Shaping a minibinder for a streptococcal integrase

The target is a site-specific integrase from Streptococcus, possibly just one domain of it. The site is a mostly helical surface with neighboring loops, mixing hydrophobic side chains with histidines and charged residues.

The target sequence: MTSQKIEYQSYFILYLISVTGVRFGECLGFTLDDIDEQAKIISVNKTWDYQTNNGFKPTKTKSSIRKIPLDQYTLLLLDRYKRDYWKENDENRIFSKISNNGVNKTLRKIVGRNVHAHSLRHTYASYLISKEVDLISISKVLGHENLTITLEVYAHQLEQQKEKNHNRIRKIF

The starting 76-residue binder: MSIEEVVRRVASYESLDSMPKEEWIELLREAVEILDREDPEDVFRRFFDASSEYEENMDILEILGILLYAIYKARR

Predicted starting complex, target first:
Amino acid sequence: MTSQKIEYQSYFILYLISVTGVRFGECLGFTLDDIDEQAKIISVNKTWDYQTNNGFKPTKTKSSIRKIPLDQYTLLLLDRYKRDYWKENDENRIFSKISNNGVNKTLRKIVGRNVHAHSLRHTYASYLISKEVDLISISKVLGHENLTITLEVYAHQLEQQKEKNHNRIRKIF
Amino acid sequence: MSIEEVVRRVASYESLDSMPKEEWIELLREAVEILDREDPEDVFRRFFDASSEYEENMDILEILGILLYAIYKARR
């Protein structure tokens, strides 16, 4: 039993969070049945109580139940992980016996500064914004609820910026 | 107001539904003004550092961060 197997699980958890935007407890709650290779999706429908390490919990809200598209490369990596590293367990979980602190320690080692795994979700969202994915789709993939207020606040801020720019133009004299 | 103060005030609410719409708009305006007067990379770094202390409120803080980044990108 080697510490290299534990470290590799942490690296793959970080990779999966970075390409799916899932929460840490959601990632630890994935089972093999959550992957649909034909549809190229992974289903989020539960979390693992990693604080007690004592079972699954339902997601907090209905908006947290979601399907996330996976690219072919990620599907290949998941298949290889299953063949080479996965150990059968009672919960059928993809990742077992790993902690949030262990994953964050690995992230700090890779990056070389104090960061947390939750910042990977924002990095995922920021990348999608840079690729012009709409905010509604991004929030749904991340499992946020109540998008109406989000859209209203966003539209309001953009209107204030337009008026600010108009005033600057008016002041050119 | 500092970006850390904005994070703390947003994190004082249990959910987005519990925050008055006017306060949400005000806090977003404050955060955008901070981005206007300070280095954006430093502001986002401090935002995430401060946010890490409020795991129960992470969804609200994530929405704030996404809106800030979308506004920042739209202005460039």

All structures and binding effects here are computed, not measured. Each mutant is built from the best design so far, the template, and compared with it. Replacements are always in the binder, and residues numbered above 76 always belong to the target.

The starting design has no reliable docked position, so its Ser52 and Ala70 have no assignable partners. Is the S52A, A70H mutant predicted to bind more tightly? Yes, and it becomes the template. In helix 3, Ala52 rests against His116. In helix 4, His70 lies against Ile129, Leu135 and Tyr154, hydrogen bonding to the tyrosine. Its ring may supply surface that alanine lacks, though either replacement could be responsible.

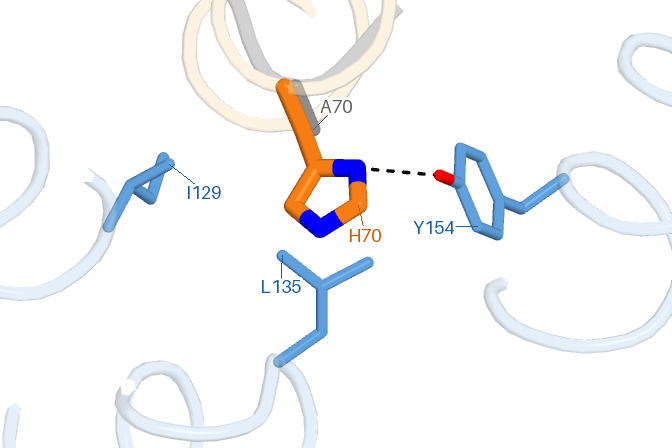
A70H beside the target's Ile129, Leu135 and Tyr154, with the old side chain gray, the new one orange and target residues blue. Throughout, dashed lines are the polar contacts of just the one model drawn; the description keeps to bonds found in a majority of the models.

In helix 4, the binder's Glu62 forms a salt bridge with Arg121 and a hydrogen bond with His144, while its Arg75 hydrogen bonds to Gln161. What is the computed verdict on E62N with R75E? Strongly detrimental, with no convincing complex left. Asparagine is shorter and uncharged, so the lost salt bridge is a plausible cause.

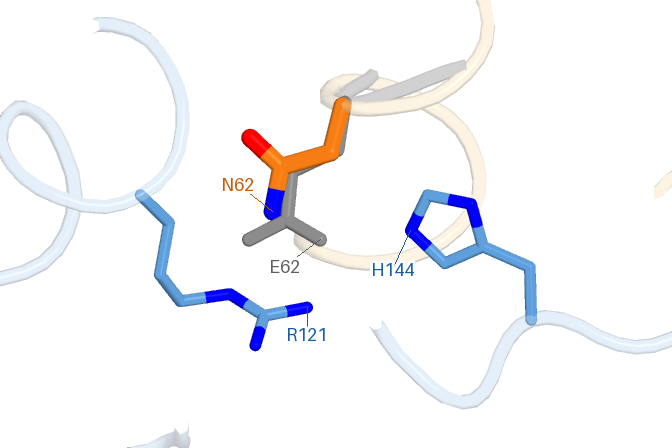
E62N with the target's Arg121 and His144.

The binder's Phe48, in helix 3, leans on His122, and its Tyr69, in helix 4, covers Ser126 and Ile129. What are F48R and Y69S likely to do to binding? Likely diminish it greatly, as the mutant no longer docks reliably. Both swap a ring for a polar side chain, perhaps leaving this patch poorly covered.

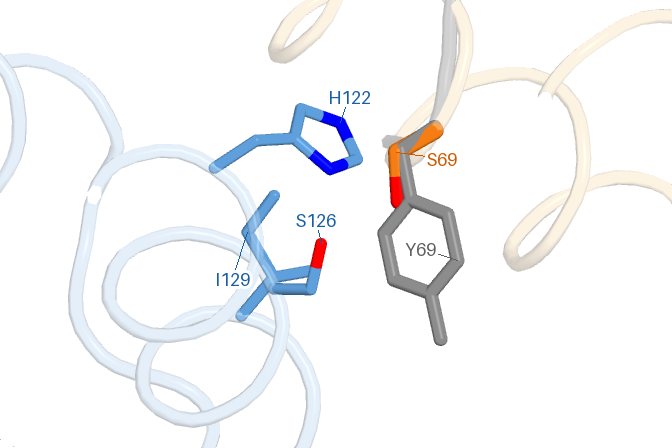
Y69S with the target's His122, Ser126 and Ile129.

The binder's Ile25, in helix 2, touches Val153 and His156. Its Asp59 pairs with the target's Arg23 and touches His144, and its Ile63 meets His144 and Thr150. Would I25L, D59Y and I63F make the binder better? Probably not; it looks far worse, with no clear placement. A charge pair disappears, and two new rings may crowd His144.

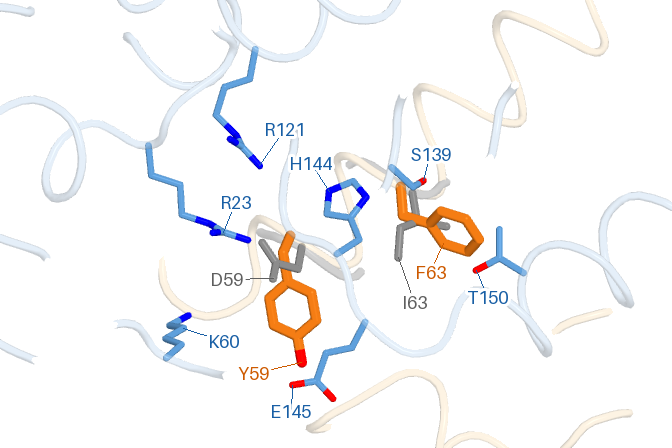
D59Y and I63F near the target's Arg23, His144 and Thr150.

The binder's Lys21, in helix 2, makes a salt bridge with Glu152, and its Leu67, in helix 4, sits against Thr150 and Tyr154. Is the K21R, L67E mutant expected to bind more tightly? Yes, and both replacements stay. Arg21 only grazes Ile149 and Val153, while Glu67 lies against Tyr154 and hydrogen bonds to its backbone. The binder also shifts: its Leu16 reaches Val153, Ile63 reaches Tyr154 and Ile66 reaches Leu135, while its Ile25 and Leu28 leave Val153. The new seating may matter as much as either side chain.

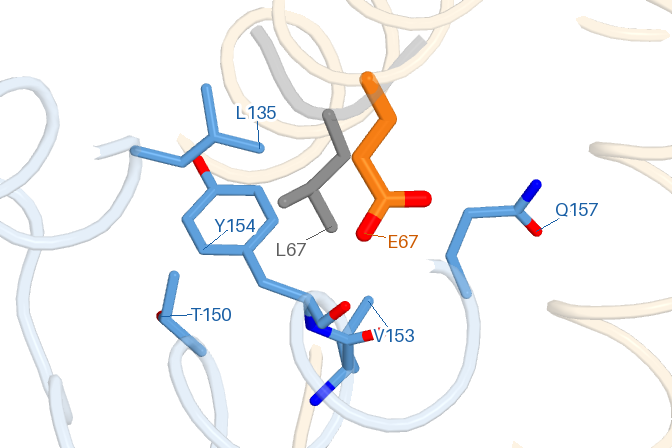
L67E among the target's Thr150, Val153, Tyr154 and Gln157.

Along the binder's helix 4, Ile66 nestles among Ala125, Leu135 and Tyr154, Ile71 touches Gln157, and Ala74 has no consistent partner. How does the prediction judge I66R, I71F and A74K? Highly detrimental, without a dependable binding position. Pushing a long, charged arginine into a hydrophobic hollow is the likeliest problem.

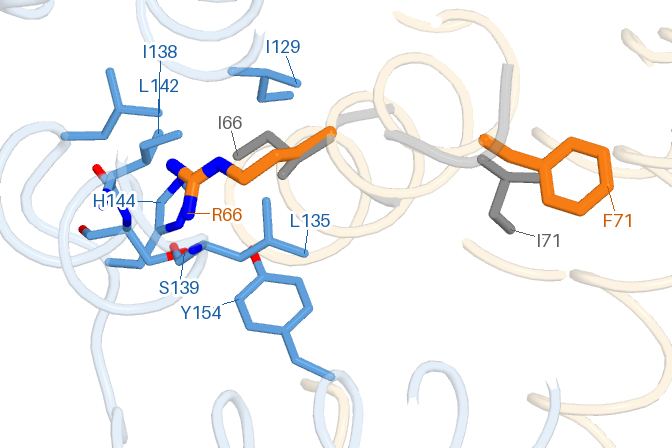
I66R and I71F near the target's Ile129, Leu135, Ile138 and Tyr154.

The binder's Tyr69 now spans His122, Ser126 and Ile129, and its Ala74 remains free. What are Y69V and A74Q likely to do? Likely weaken binding a great deal, leaving no credible complex. Valine may cover too little of the patch in this template.

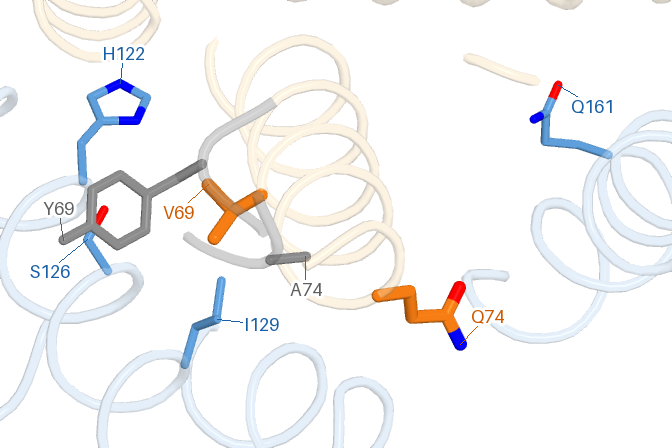
Y69V and A74Q with the target's His122, Ser126, Ile129 and Gln161.

The binder's Phe48 contacts Ser119 and His122, its loop residue Glu55 brushes the target's Tyr50, and its Asp59 still pairs with the target's Arg23. Would F48L, E55T and D59Q help? Probably not; the mutant looks much worse and fails to settle on the target. Losing either the ring or the salt bridge could explain this.

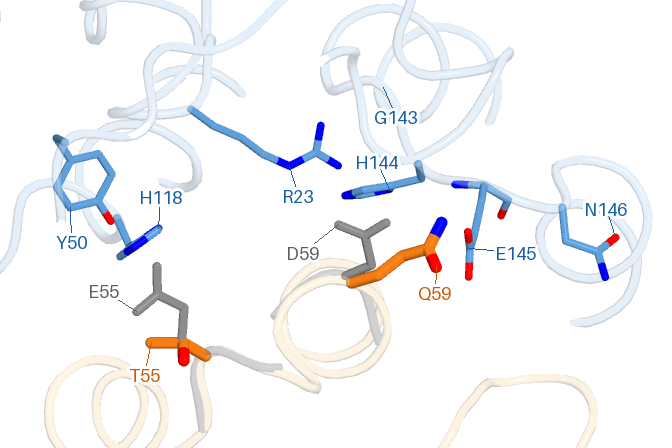
D59Q and E55T near the target's Arg23, Tyr50 and His144.

The binder's Phe48 and Tyr69 share His122, and its loop residue Glu56 skims the target's Lys60. Is the F48Y, E56L, Y69V mutant modelled to bind more tightly? Yes, making it the template. Tyr48 keeps His122, Val69 keeps Ser126 and Ile129, and Leu56 finds no regular partner. The binder's Leu16 gains Thr150, while its Ala52 leaves His116. Y69V was part of a failed mutant earlier, so its companions seem to matter, though the contacts don't explain the gain.

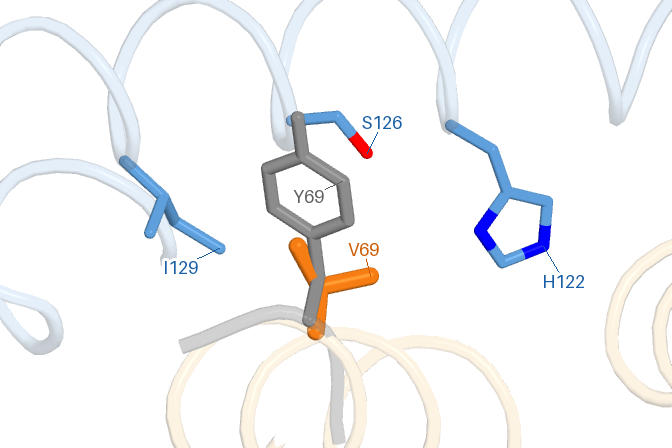
Y69V with the target's His122, Ser126 and Ile129.

The binder's Ala52 now has no lasting contact, while its Ile66 remains among Ala125, Leu135 and Tyr154. What is the predicted verdict on A52L with I66Y? Severely detrimental, with the docking left uncertain. Tyrosine, like arginine, may be too large for the hollow.

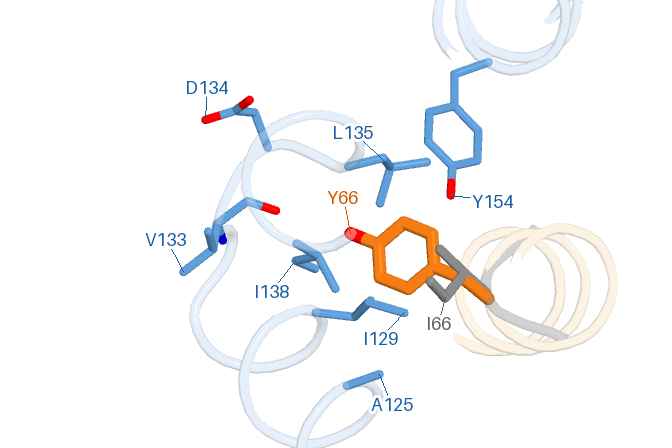
I66Y among the target's Ala125, Leu135, Ile138 and Tyr154.

The binder's Glu62 holds Arg121 and His144, its Glu67 lies on Tyr154, and its His70 touches Ile129 and Leu135 while hydrogen bonding to Gln157. What should we expect from E62Y, E67Y and H70S? Probably much weaker binding, as no trustworthy complex emerges. Three contacts along helix 4 change together, so the blame can't be assigned.

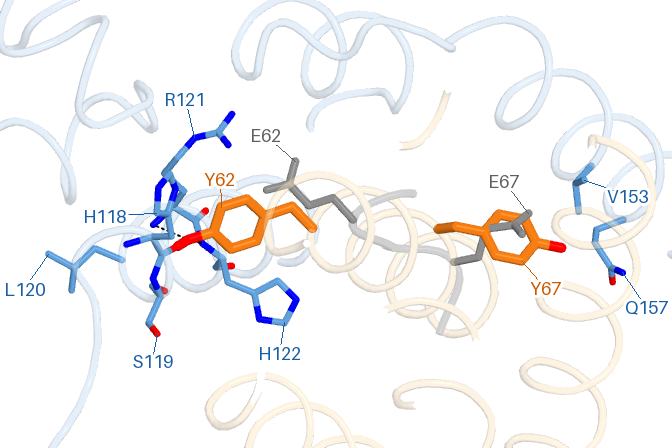
E62Y and E67Y near the target's Arg121, His122, Val153 and Gln157.

The binder's loop residue Asp17 touches Ile149, and its Tyr48 rests on His122. Would D17F and Y48Q be an improvement? Probably not; the mutant looks far worse and lacks a definite placement. It is another hint that His122 suits an aromatic neighbor.

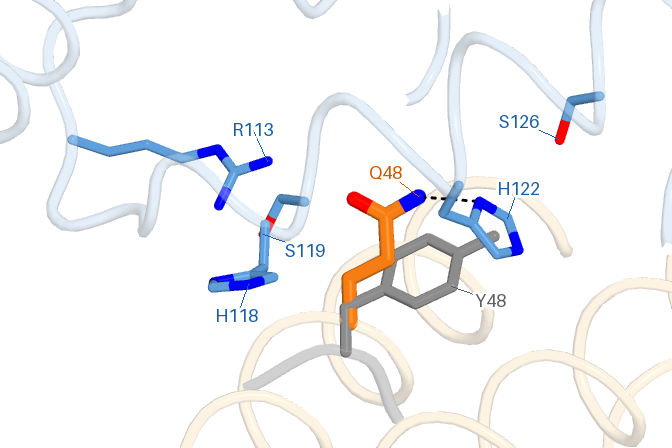
Y48Q with the target's Ser119, His122 and Ser126.

From its loop, the binder's Leu16 meets Ile149, Thr150 and Val153, while its Glu62 bridges to Arg121. Is the L16F, E62N mutant predicted to bind more tightly? No; it is far weaker, with no well-defined complex. E62N has now failed with two different companions, which points to the missing charge.

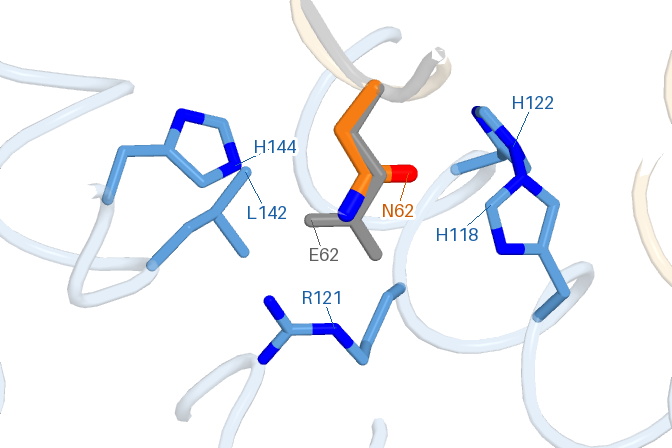
E62N with the target's Arg121, His122 and His144.

Beside that same Leu16, the binder's Ser15 grazes Asn146, and its Arg75 just reaches Lys164. What is the computed verdict on S15A, L16Y and R75I? Very detrimental, and the docking becomes unreliable. Since the other two contacts are marginal, a ring fitting poorly at position 16 seems the best explanation.

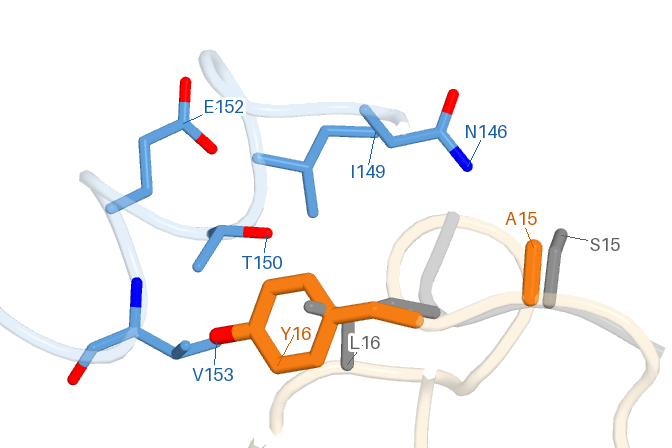
L16Y and S15A near the target's Asn146, Ile149, Thr150 and Val153.

The binder's Asp59 pairs with the target's Arg23 but also sits near the like-charged Glu145, and its Glu67 touches Tyr154. What are D59F and E67P likely to do? Likely diminish binding sharply, with no convincing fit. Any relief from repulsion costs the salt bridge, and proline probably disrupts helix 4.

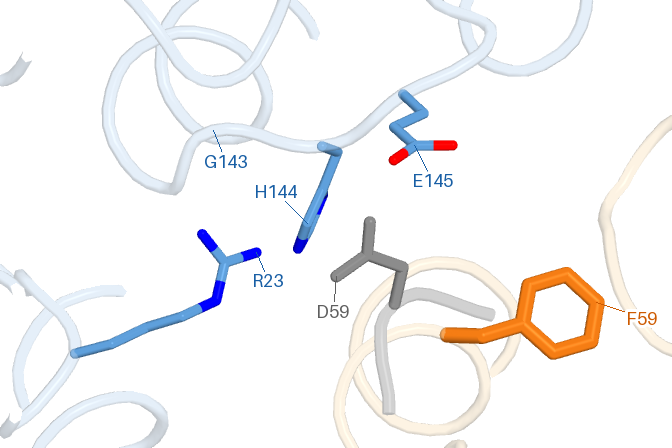
D59F with the target's Arg23, His144 and Glu145.

The binder's Arg29, in helix 2, has no steady partner, and its Ala74 only brushes Gln161. Would R29E and A74Q make the binder better? Probably, yes, and both are kept. Glu29 grazes Gln160 and Gln74 grazes Gln161. Elsewhere, the binder's Asp59 is no longer close to Glu145, and its Asp17 leaves Ile149. Less repulsion may help, but such light contacts explain little.

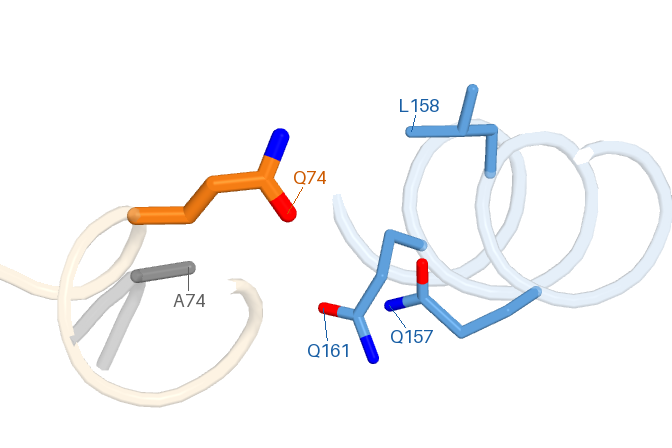
A74Q with the target's Gln157, Leu158 and Gln161.

The binder's Asp59 retains its bridge to the target's Arg23, and its Gln74 skims Gln161. Is the D59K, Q74Y mutant expected to bind more tightly? No; it is much weaker and can't be placed with confidence. Lysine sets a positive charge against arginine, probably turning attraction into repulsion.

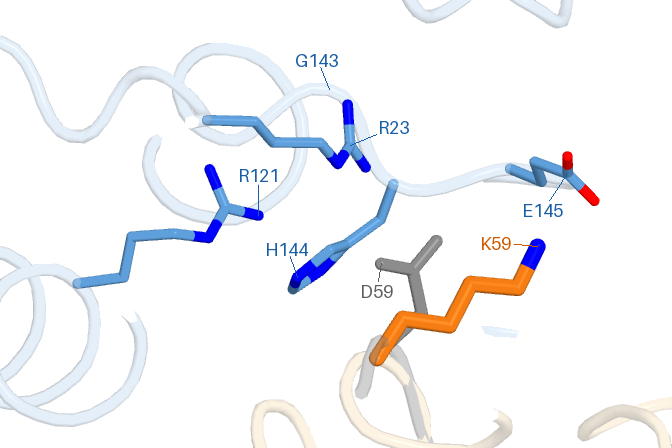
D59K with the target's Arg23, Arg121 and Glu145.

The binder's Ser51, in helix 3, lightly touches His122, while its Glu62 engages Arg121, His122 and His144. How does the prediction rate S51N with E62M? Strongly detrimental, with no dependable complex. Methionine has roughly glutamate's reach but not its charge, so length alone seems insufficient.

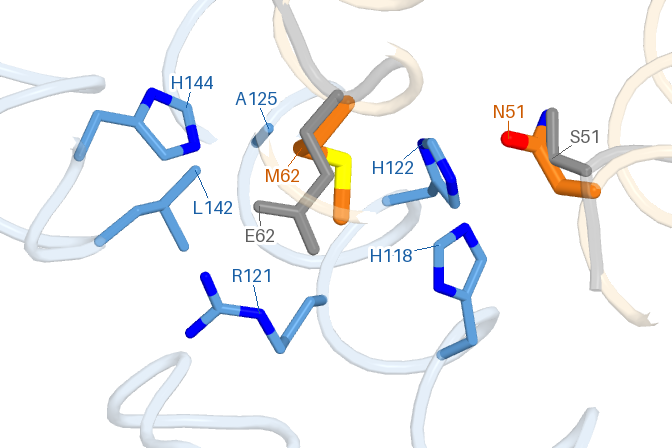
E62M and S51N near the target's Arg121, His122 and His144.

The best design carries K21R, R29E, F48Y, S52A, E56L, L67E, Y69V, A70H and A74Q. It has a confidently modelled interface and is predicted to bind far better than the start.

Its sequence: MSIEEVVRRVASYESLDSMPREEWIELLEEAVEILDREDPEDVFRRFYDASAEYELNMDILEILGIELVHIYKQRR

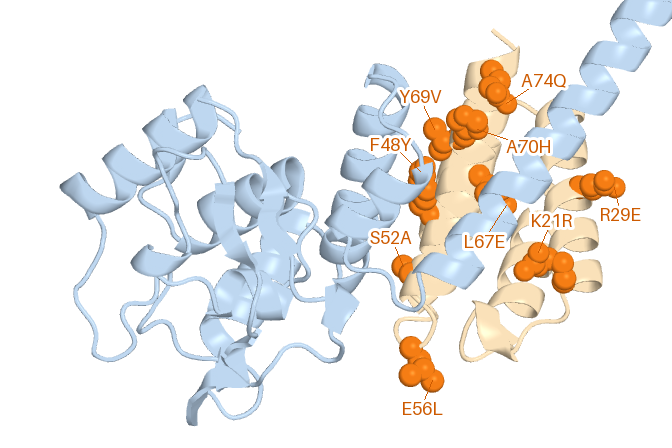
The final complex, with the target pale blue, the binder pale orange and side chains that differ from the start as orange spheres.

What does this target want? Every mutant combines replacements, so these preferences are inferences. The predictions favor a binder anchored through helix 4 by two acids: Asp59 against the target's Arg23, and Glu62 against Arg121 and His144. Every mutant that loses either fares far worse. Next comes a compact hydrophobic core, with the binder's Ile63 on His144, Thr150 and Tyr154, and its Ile66 among Ala125, Ile129, Leu135, Ile138 and Tyr154. The binder's Glu67, Val69 and His70 line that core.

On the flanks, the predictions favor an aromatic ring at binder position 48, where tyrosine meets His122 and hydrogen bonds to Ser126, and leucine at 16 against Ile149 and Val153. The binder's Arg21 ends up in a salt bridge with Glu152. They disfavor neutral or positive residues at binder positions 59 and 62, rings at 16, 63 and 66, a charge at 66, and proline within helix 4.